# Mutations in a minibinder against a Paenibacillus DUF4145 protein

Target, the DUF4145 domain-containing protein from Paenibacillus (possibly a single domain of it): MWISKANLNLNDLIDKQYLLYSALSRIYSCYDKISRYLANHYPEYSDIKYFQDFEKISTKSSMVNIIKEVLNDKQYKLLNELRNDIYHNLRAGALHGDEGLKYYNNYLFIIVFENTKKIFDLIEYLSIKSNHKVGRNEPCPCGSRLKYKKCCG

Starting minibinder: QEEDIETKEDELLTLFYEVLRDLEKHIARDLVSDESDENRDDRMDKLIKKLLRLKRQFKRFWEELEKYIKENEEEIKKAFKKPKKDDDKD

Modelled complex:
């Protein structure tokens, strides 16, 4: 079997886990930098310091709804839990030997992968929003067939 | 065969980490910067192109990781059972 045939160096598994925790830390930094961008460029978000602060925003907007969907997602919540208790989670994997370390590395891969997709989706949304401006005389995107200035403008 | 999969996963993990590091730097520089809006649009376009390349590599990485977990599921379950005491002898 794969594990029994591999002369796995425990240091190699720990090196992989360190790289995965480093990736996790960078993902969390990306979320906070996105929130910093929003606070700098949208006055209604100027009080936001951290990505999780968007839970406190009661404003109804598509941007806030998208961010709250991320905040409530299982993979984001797992990322946040891992950040808050890295020492405990690292020791738990190491206590189970090589097979335990592999399990935690695979677990970390999934969390890192899923949150990276969420970061990509957030940035793509921000790119579309910043590049799309509705002219006052253009048809309103709500589908009313009224000019934007007379409907949602 | 198993060595090929592990080596490929190590290469993908290293590439993924490097792209993520670059993404963090570009987010900090391109999205938080006080530079003009004209330069911001160009930097956002470059960031989007990098994201699209990573998404294609990320998809292959994800598929290989799911395959690895599925193929090793029984061994992963065994890792959380009590180890043999004979393995602890000096």
């Amino acid at each position: 079997m794969w594990i029994s045939k591999a002369n796995l160096n425990l240091n190699d598994l720990i090196d992989k886990q360190y790289l995965l925790y480093s990736a996790l830390s960078r993902i969390y930094s990306c979320y906070d930098k996105i929130s910093r961008y929003l606070a700098n460029h949208y006055p209604e978000y100027s009080d936001i310091k951290y990505f999780q602060d968007f839970e406190k925003i009661s404003t109804k907007s598509s941007m806030v709804n998208i961010i709250k969907e991320v905040l409530n997602d299982k993979q984001y919540k797992l990322l946040n839990e891992l950040r808050n208790d890295i020492y405990h989670n690292l020791r738990a994997g190491a206590l189970h030997g090589d097979e335990g370390l592999k399990y935690y590395n695979n677990y970390l891969f999934i969390i890192v992968f899923e949150n990276t997709k969420k970061i990509f989706d957030l940035i793509e949304y921000l790119s579309i929003k910043s590049n799309h401006k509705v002219g006052r005389n253009e048809p309103c995107p709500c589908g009313s067939r009224l000019k934007y200035k007379k409907c949602c403008g | 065969q198993e060595e090929d999969i592990e080596t490929k996963e190590d290469e993908l993990l290293t590439l993924f980490y490097e792209v993520l590091r670059d993404l963090e730097k570009h987010i900090a520089r391109d999205l938080v910067s006080d530079e003009s809006d004209e330069n911001r649009d160009d930097r956002m376009d470059k960031l989007i192109k990098k994201l699209l390349r990573l998404k294609r590599q990320f998809k292959r990485f994800w598929e290989e990781l799911e395959k690895y977990i599925k193929e090793n599921e029984e061994e992963i379950k065994k890792a959380f059972k009590k180890p043999k005491k004979d393995d602890d002898k000096d």

All structures and binding effects described here were computed, and none was measured in a laboratory.

1. D30L and L65W together improved predicted binding over the starting design. In binder helix 1, Asp30 had made no lasting contact, whereas Leu30 packed against target Tyr37, probably a better partner for a hydrocarbon side chain. In helix 2, Trp65 kept leucine's contact with target Phe109. The binder also shifted, which obscured each mutation's share. This variant became the parent sequence.

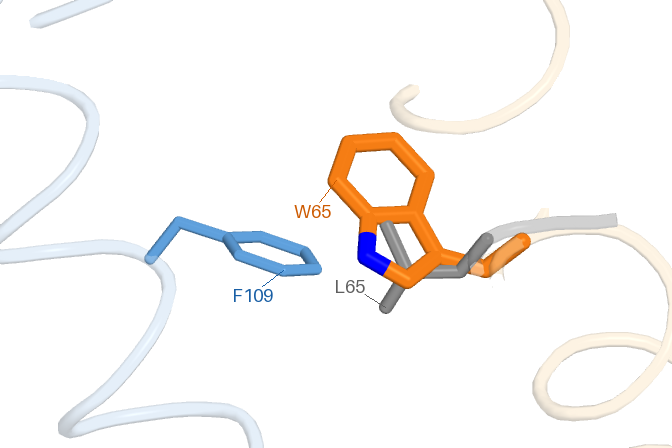
L65W beside target Phe109, with the old binder laid onto the new pose, the old side chain gray, the new one orange and the target blue. Only one of the repeated predictions is pictured each time, with dashes for its possible hydrogen bonds; only those that persist from model to model count as bonds in the text.

2. With F16R, R40I and L52S, predicted affinity fell sharply. No reliable complex was modelled. Phe16 in binder helix 1 had rested against target Phe109, Val112, Phe113 and Thr116, a largely nonpolar patch likely to resist a charge. In helix 2, Leu52 had contacted target Pro141 and Tyr148, while Arg40 had only grazed target His41.

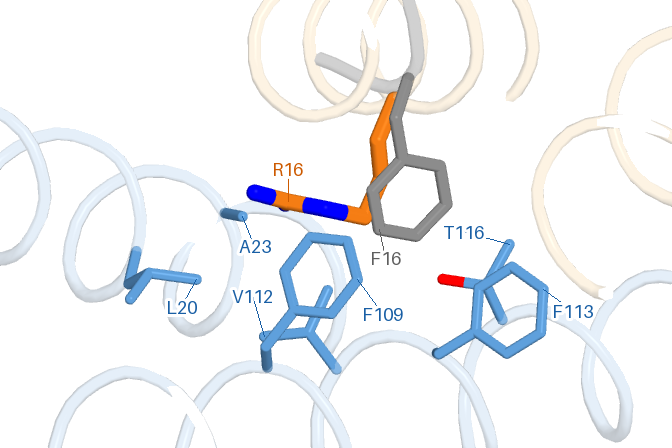
F16R among target Phe109, Val112, Phe113 and Thr116.

3. L30F, K49E and F80W reduced predicted binding. Binder Phe30 still met target Tyr37, and position 49 remained marginal. In helix 3, Phe80 had packed against target Asn106, but Trp80 merely brushed target Ile110, suggesting that the larger ring fitted poorly.

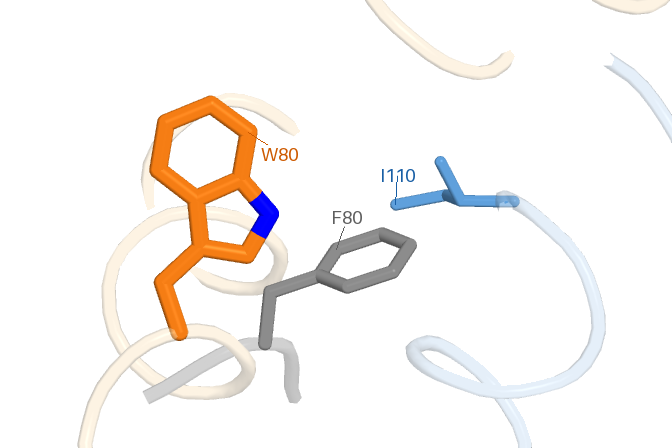
F80W near target Ile110, with the old binder laid onto the new pose.

4. Predicted affinity rose with E9Q, L13I and D34G. In binder helix 1, Gln9 traded glutamate's salt bridge with target Lys16 for packing against target Phe109. Leu13 had touched target Lys16 and Leu19, while Ile13 reached Leu19, Leu20 and Phe109, a more hydrophobic set that may have suited it. Loop position 34 had no stable contact before or after. All three mutations entered the parent sequence.

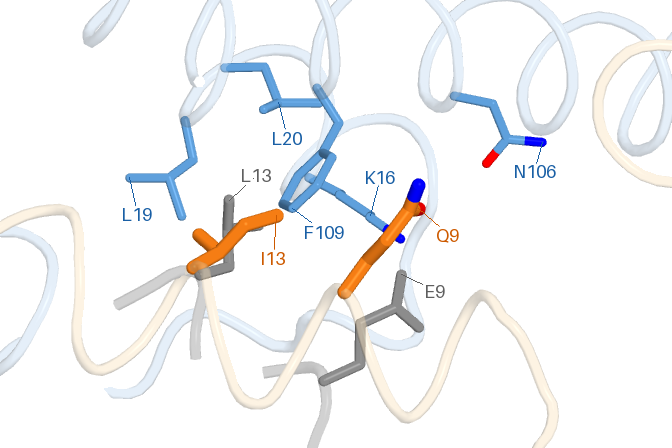
L13I and E9Q near target Lys16, Leu19, Leu20 and Phe109.

5. A28F, L30P and K49E greatly reduced predicted binding. Binder Ala28 had touched only target Lys33, whereas Phe28 also reached Cys30, Ile34, Ile119 and Ile123 in a shifted pose. Binder Pro30 lost target Tyr37, and Glu49 lost target Pro141. Proline lacks a backbone amide hydrogen and may have distorted helix 1, or the bulky ring may have displaced it.

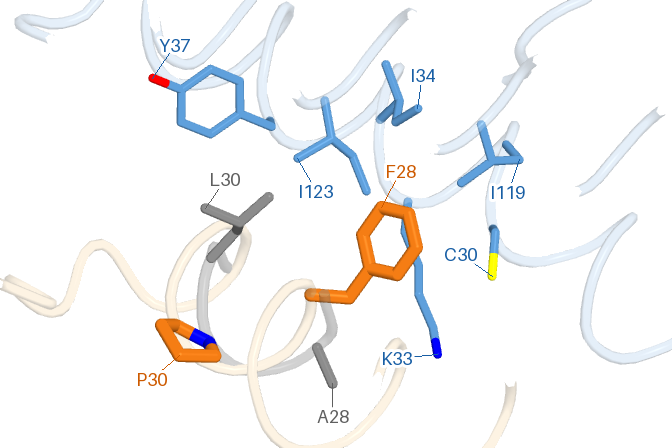
A28F and L30P near target Cys30, Lys33, Ile34 and Tyr37.

6. The variant carrying F58I, W62G and K85N suffered a large fall in predicted affinity. It could not be placed on the target with confidence. In binder helix 2, Phe58 had covered target Phe113, Thr116, Lys117 and Phe120, and Trp62 had covered Phe113, Glu114 and Lys117. Removing both rings probably stripped away much of the packing. Loop residue Lys85 had contacted target His96.

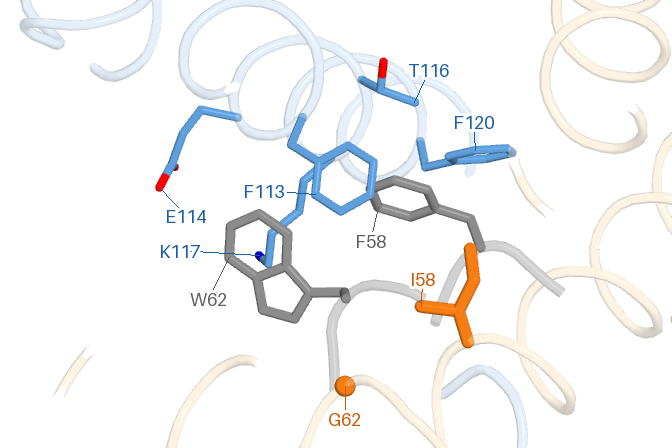
F58I and W62G near target Phe113, Lys117 and Phe120, with the variant laid onto the earlier design's pose.

7. D10S, I27L, L31A and E35K improved predicted binding. In binder helix 1, Ser10 gave up a salt bridge with target Lys16 and hydrogen-bonded to the backbone of target Leu10, while binder Glu6 paired with the lysine. Leu27 kept target Cys30, Lys33 and Ile123 and added Ile34. Ala31 retained leucine's contacts and gained a backbone hydrogen bond to target Asn40, perhaps because it allowed a closer approach. Loop residue Lys35 made only glancing contacts. The parent sequence took all four mutations.

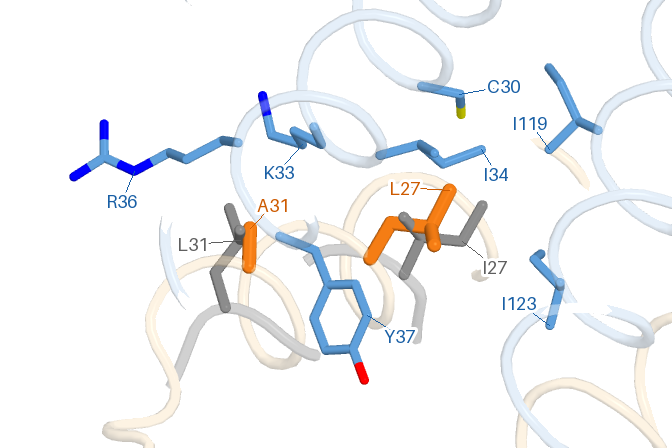
I27L and L31A beside target Cys30, Lys33, Ile34, Tyr37 and Ile123.

8. Predicted affinity fell with Y17L, R21H, L51A and F80Y. In binder helix 1, Leu17 lost tyrosine's packing on target Arg26 and its hydrogen bonds to Ser22 and Arg26, and His21 scarcely reached that arginine. Weaker coverage of Arg26 was one plausible cause. Binder Ala51 still touched target Ile123 and added Phe120, while Tyr80 exchanged target Ile110 for Lys102.

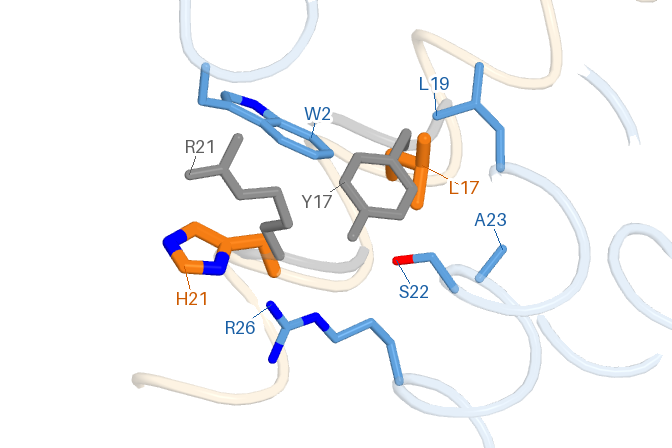
Y17L and R21H near target Leu19, Ser22, Ala23 and Arg26.

9. L27E with K82Y severely reduced predicted binding. No dependable pose emerged. Binder Leu27 had nestled among target Cys30, Lys33, Ile34 and Ile123, where burying a carboxylate would probably be costly despite the nearby lysine. The loss of loop residue Lys82, which had lain against target Tyr103, could also have contributed.

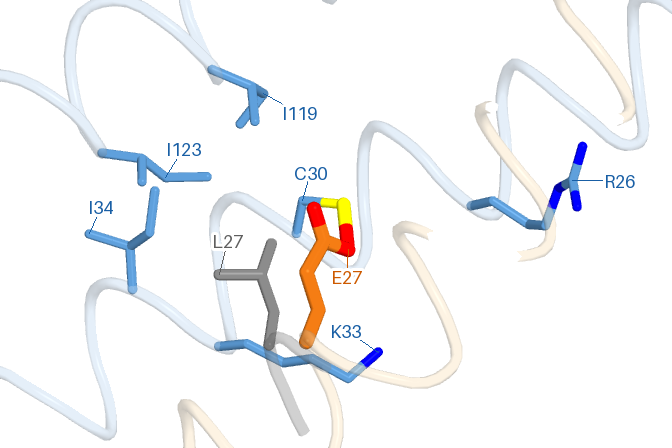
L27E among target Cys30, Lys33, Ile34 and Ile123.

10. Y17F, D45A and F61I raised predicted affinity. Binder Phe17 lost tyrosine's hydrogen bonds and its contact with target Ser22 but still packed against Leu19, Ala23 and Arg26. Set beside variant 8, this suggested that the ring mattered more than the hydroxyl. In helix 2, Ile61 packed against target Phe113, which Phe61 had only skimmed, and position 45 stayed off the interface. This variant became the parent sequence.

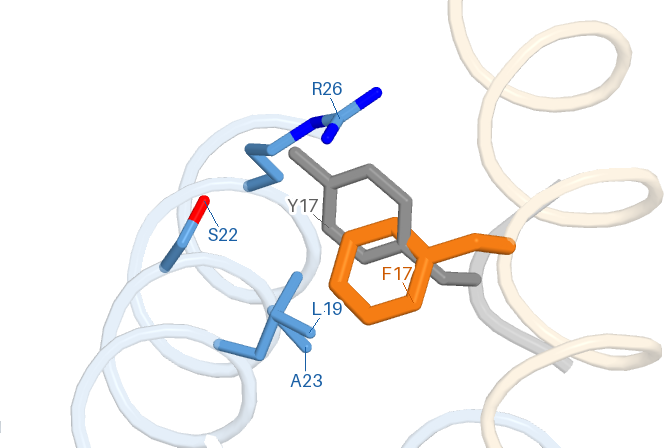
Y17F beside target Leu19, Ser22, Ala23 and Arg26.

11. Predicted binding was much reduced by I13N and L54F. Binder Ile13 had contacted target Lys16, Leu20 and Phe109, whereas Asn13 touched only Leu19 and Leu20, likely poor company for a polar amide. In helix 2, Phe54 kept leucine's contact with target Phe120. The salt bridge from binder Lys55 to target Asp121 was lost.

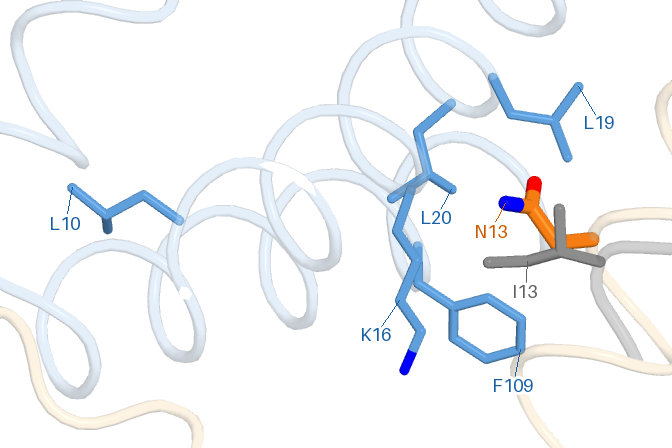
I13N near target Lys16, Leu19, Leu20 and Phe109.

12. L20V, M44I and E75A left predicted binding essentially unchanged. In binder helix 1, Val20 preserved the contacts with target Ala23, Arg26 and Ile27, and in helix 2, Ile44 preserved those with target Tyr37 and His41. Position 75 stayed clear of the target. The conservative exchanges appeared to be tolerated, but the parent sequence was kept.

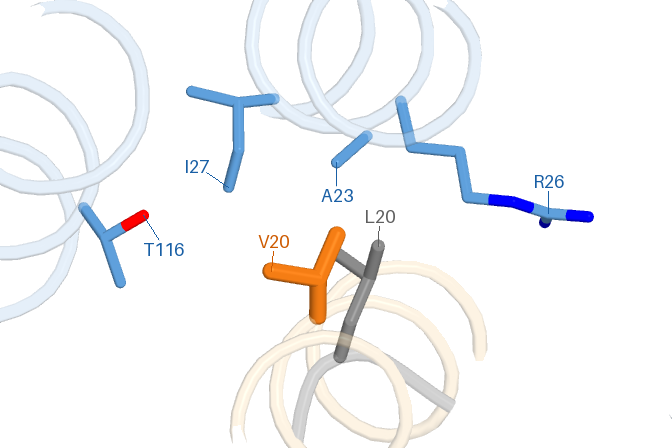
L20V beside target Ala23, Arg26 and Ile27.

13. With I13W, S33L, L54W and K82Y, predicted affinity fell steeply. Binder Trp13 and Trp54 kept their predecessors' partners, but the pose moved and binder Glu6 lost its bonds to target Lys16. In the loops, Leu33 gained a backbone hydrogen bond to target His41, and Tyr82 moved from target Tyr103 to His96. The tryptophans may have been too bulky, although the contacts did not establish this.

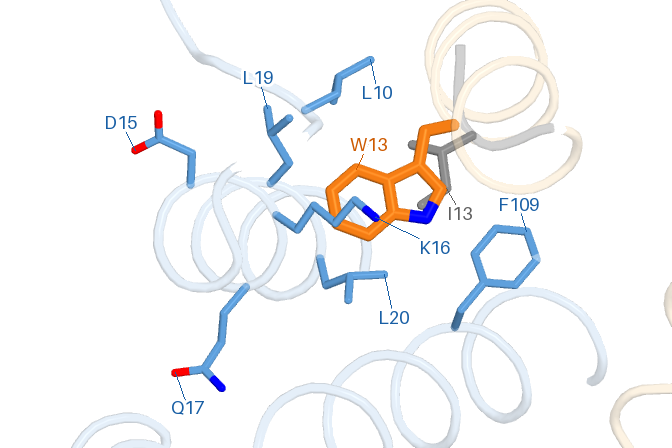
I13W near target Lys16, Leu20 and Phe109.

14. F16L, V19A and F80I reduced predicted binding. Binder Phe16 had spanned target Ile27, Val112, Phe113 and Thr116, while Leu16 reached only Phe109 in a shifted pose. Nearby, Ala19 lost target Phe120, and in helix 3, Ile80 left target Asn106 and Ile110 for Tyr107. The smaller side chains probably filled the interface less completely.

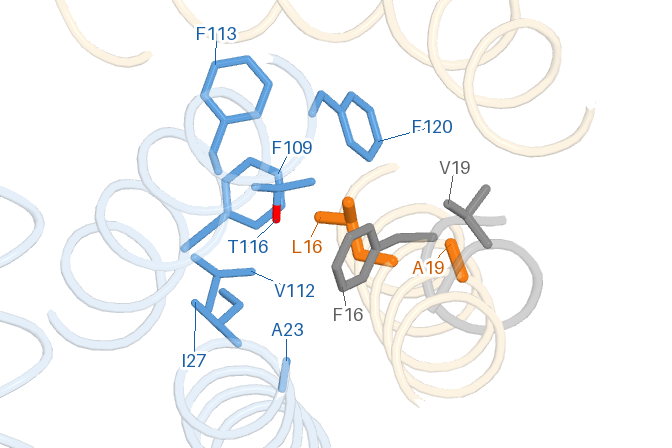
F16L and V19A near target Ile27, Val112, Phe113, Thr116 and Phe120.

15. Predicted affinity fell with L23Y, M44I and A79Q. In binder helix 1, Tyr23 exchanged target Cys30 for Ile123, and binder Leu54 lost target Phe120, hinting at crowding. Ile44, tolerated in variant 12, here exchanged target Tyr37 for His132. Binder Gln79 still hydrogen-bonded to target Asn106, as alanine's backbone had done.

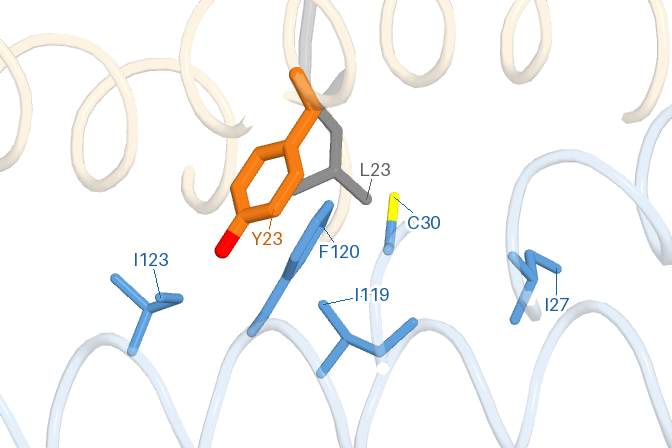
L23Y among target Cys30, Ile119, Phe120 and Ile123.

16. L12K, F17I, L23Q and L54R drastically reduced predicted binding. The binder shifted, with Lys12 losing target Phe109 and Arg54 losing target Phe120. Binder Gln23 touched only target Ile123 in place of Cys30, Ile119 and Phe120, and Ile17 no longer reached target Arg26. Polar side chains at three hydrophobic sites probably accounted for much of the loss.

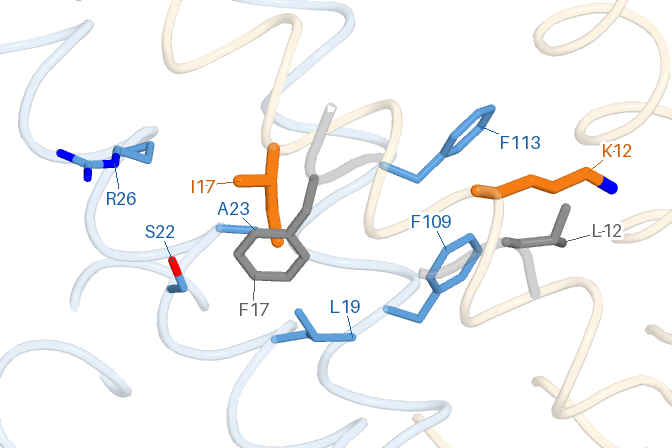
F17I and L12K near target Leu19, Ala23, Arg26 and Phe109.

The best design was variant 10, which accumulated the mutations of variants 1, 4, 7 and 10. Its interface was modelled with confidence, and its predicted binding was greatly improved over the start.

Final sequence: QEEDIETKQSELITLFFEVLRDLEKHLARLAVSGKSDENRDDRMAKLIKKLLRLKRQFKRIWEEWEKYIKENEEEIKKAFKKPKKDDDKD

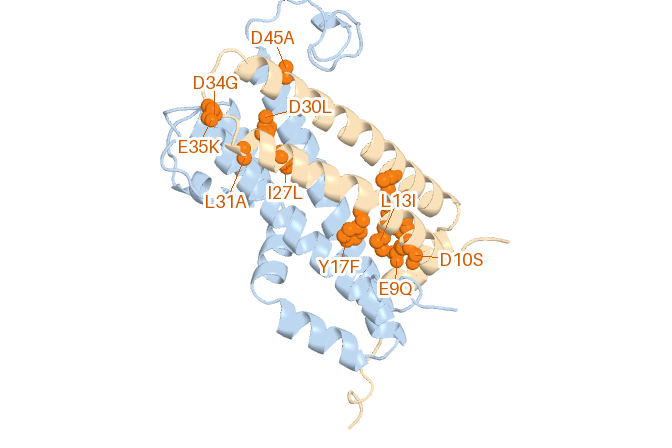
The whole final complex, with the target pale blue, the binder pale orange and the side chains that differ from the start as orange spheres.

The predictions favored a binder that covered the target's helices with well-fitted hydrophobic side chains, although mutations always came in groups and individual preferences remain inferences. In binder helix 1, these were an aromatic ring at 16 against target Val112, Phe113 and Thr116, and another at 17 against target Arg26. Medium-sized aliphatic residues suited position 13 beside target Leu20 and Phe109, positions 23 and 27 around target Cys30, and position 30 on target Tyr37. Alanine sufficed at 31, and either leucine or valine served at 20.

In binder helix 2, the favored arrangement placed Leu54, Phe58, Ile61, Trp62 and Trp65 along the target surface running from Phe120 through Phe113 to Phe109. Phe80 in helix 3 met target Asn106 and Ile110, and every variant that replaced it lost predicted affinity. Salt bridges bordered this core, joining binder Glu6 to target Lys16, Glu24 to Arg26, and Lys55 to Asp121 and Glu124.

The predictions disfavored variants with charged or amide side chains at binder positions 12, 13, 16, 23, 27 or 54, larger rings at 13, 23, 28 or 54, proline within helix 1, or loss of the aromatic rings at 16, 17, 58 and 62.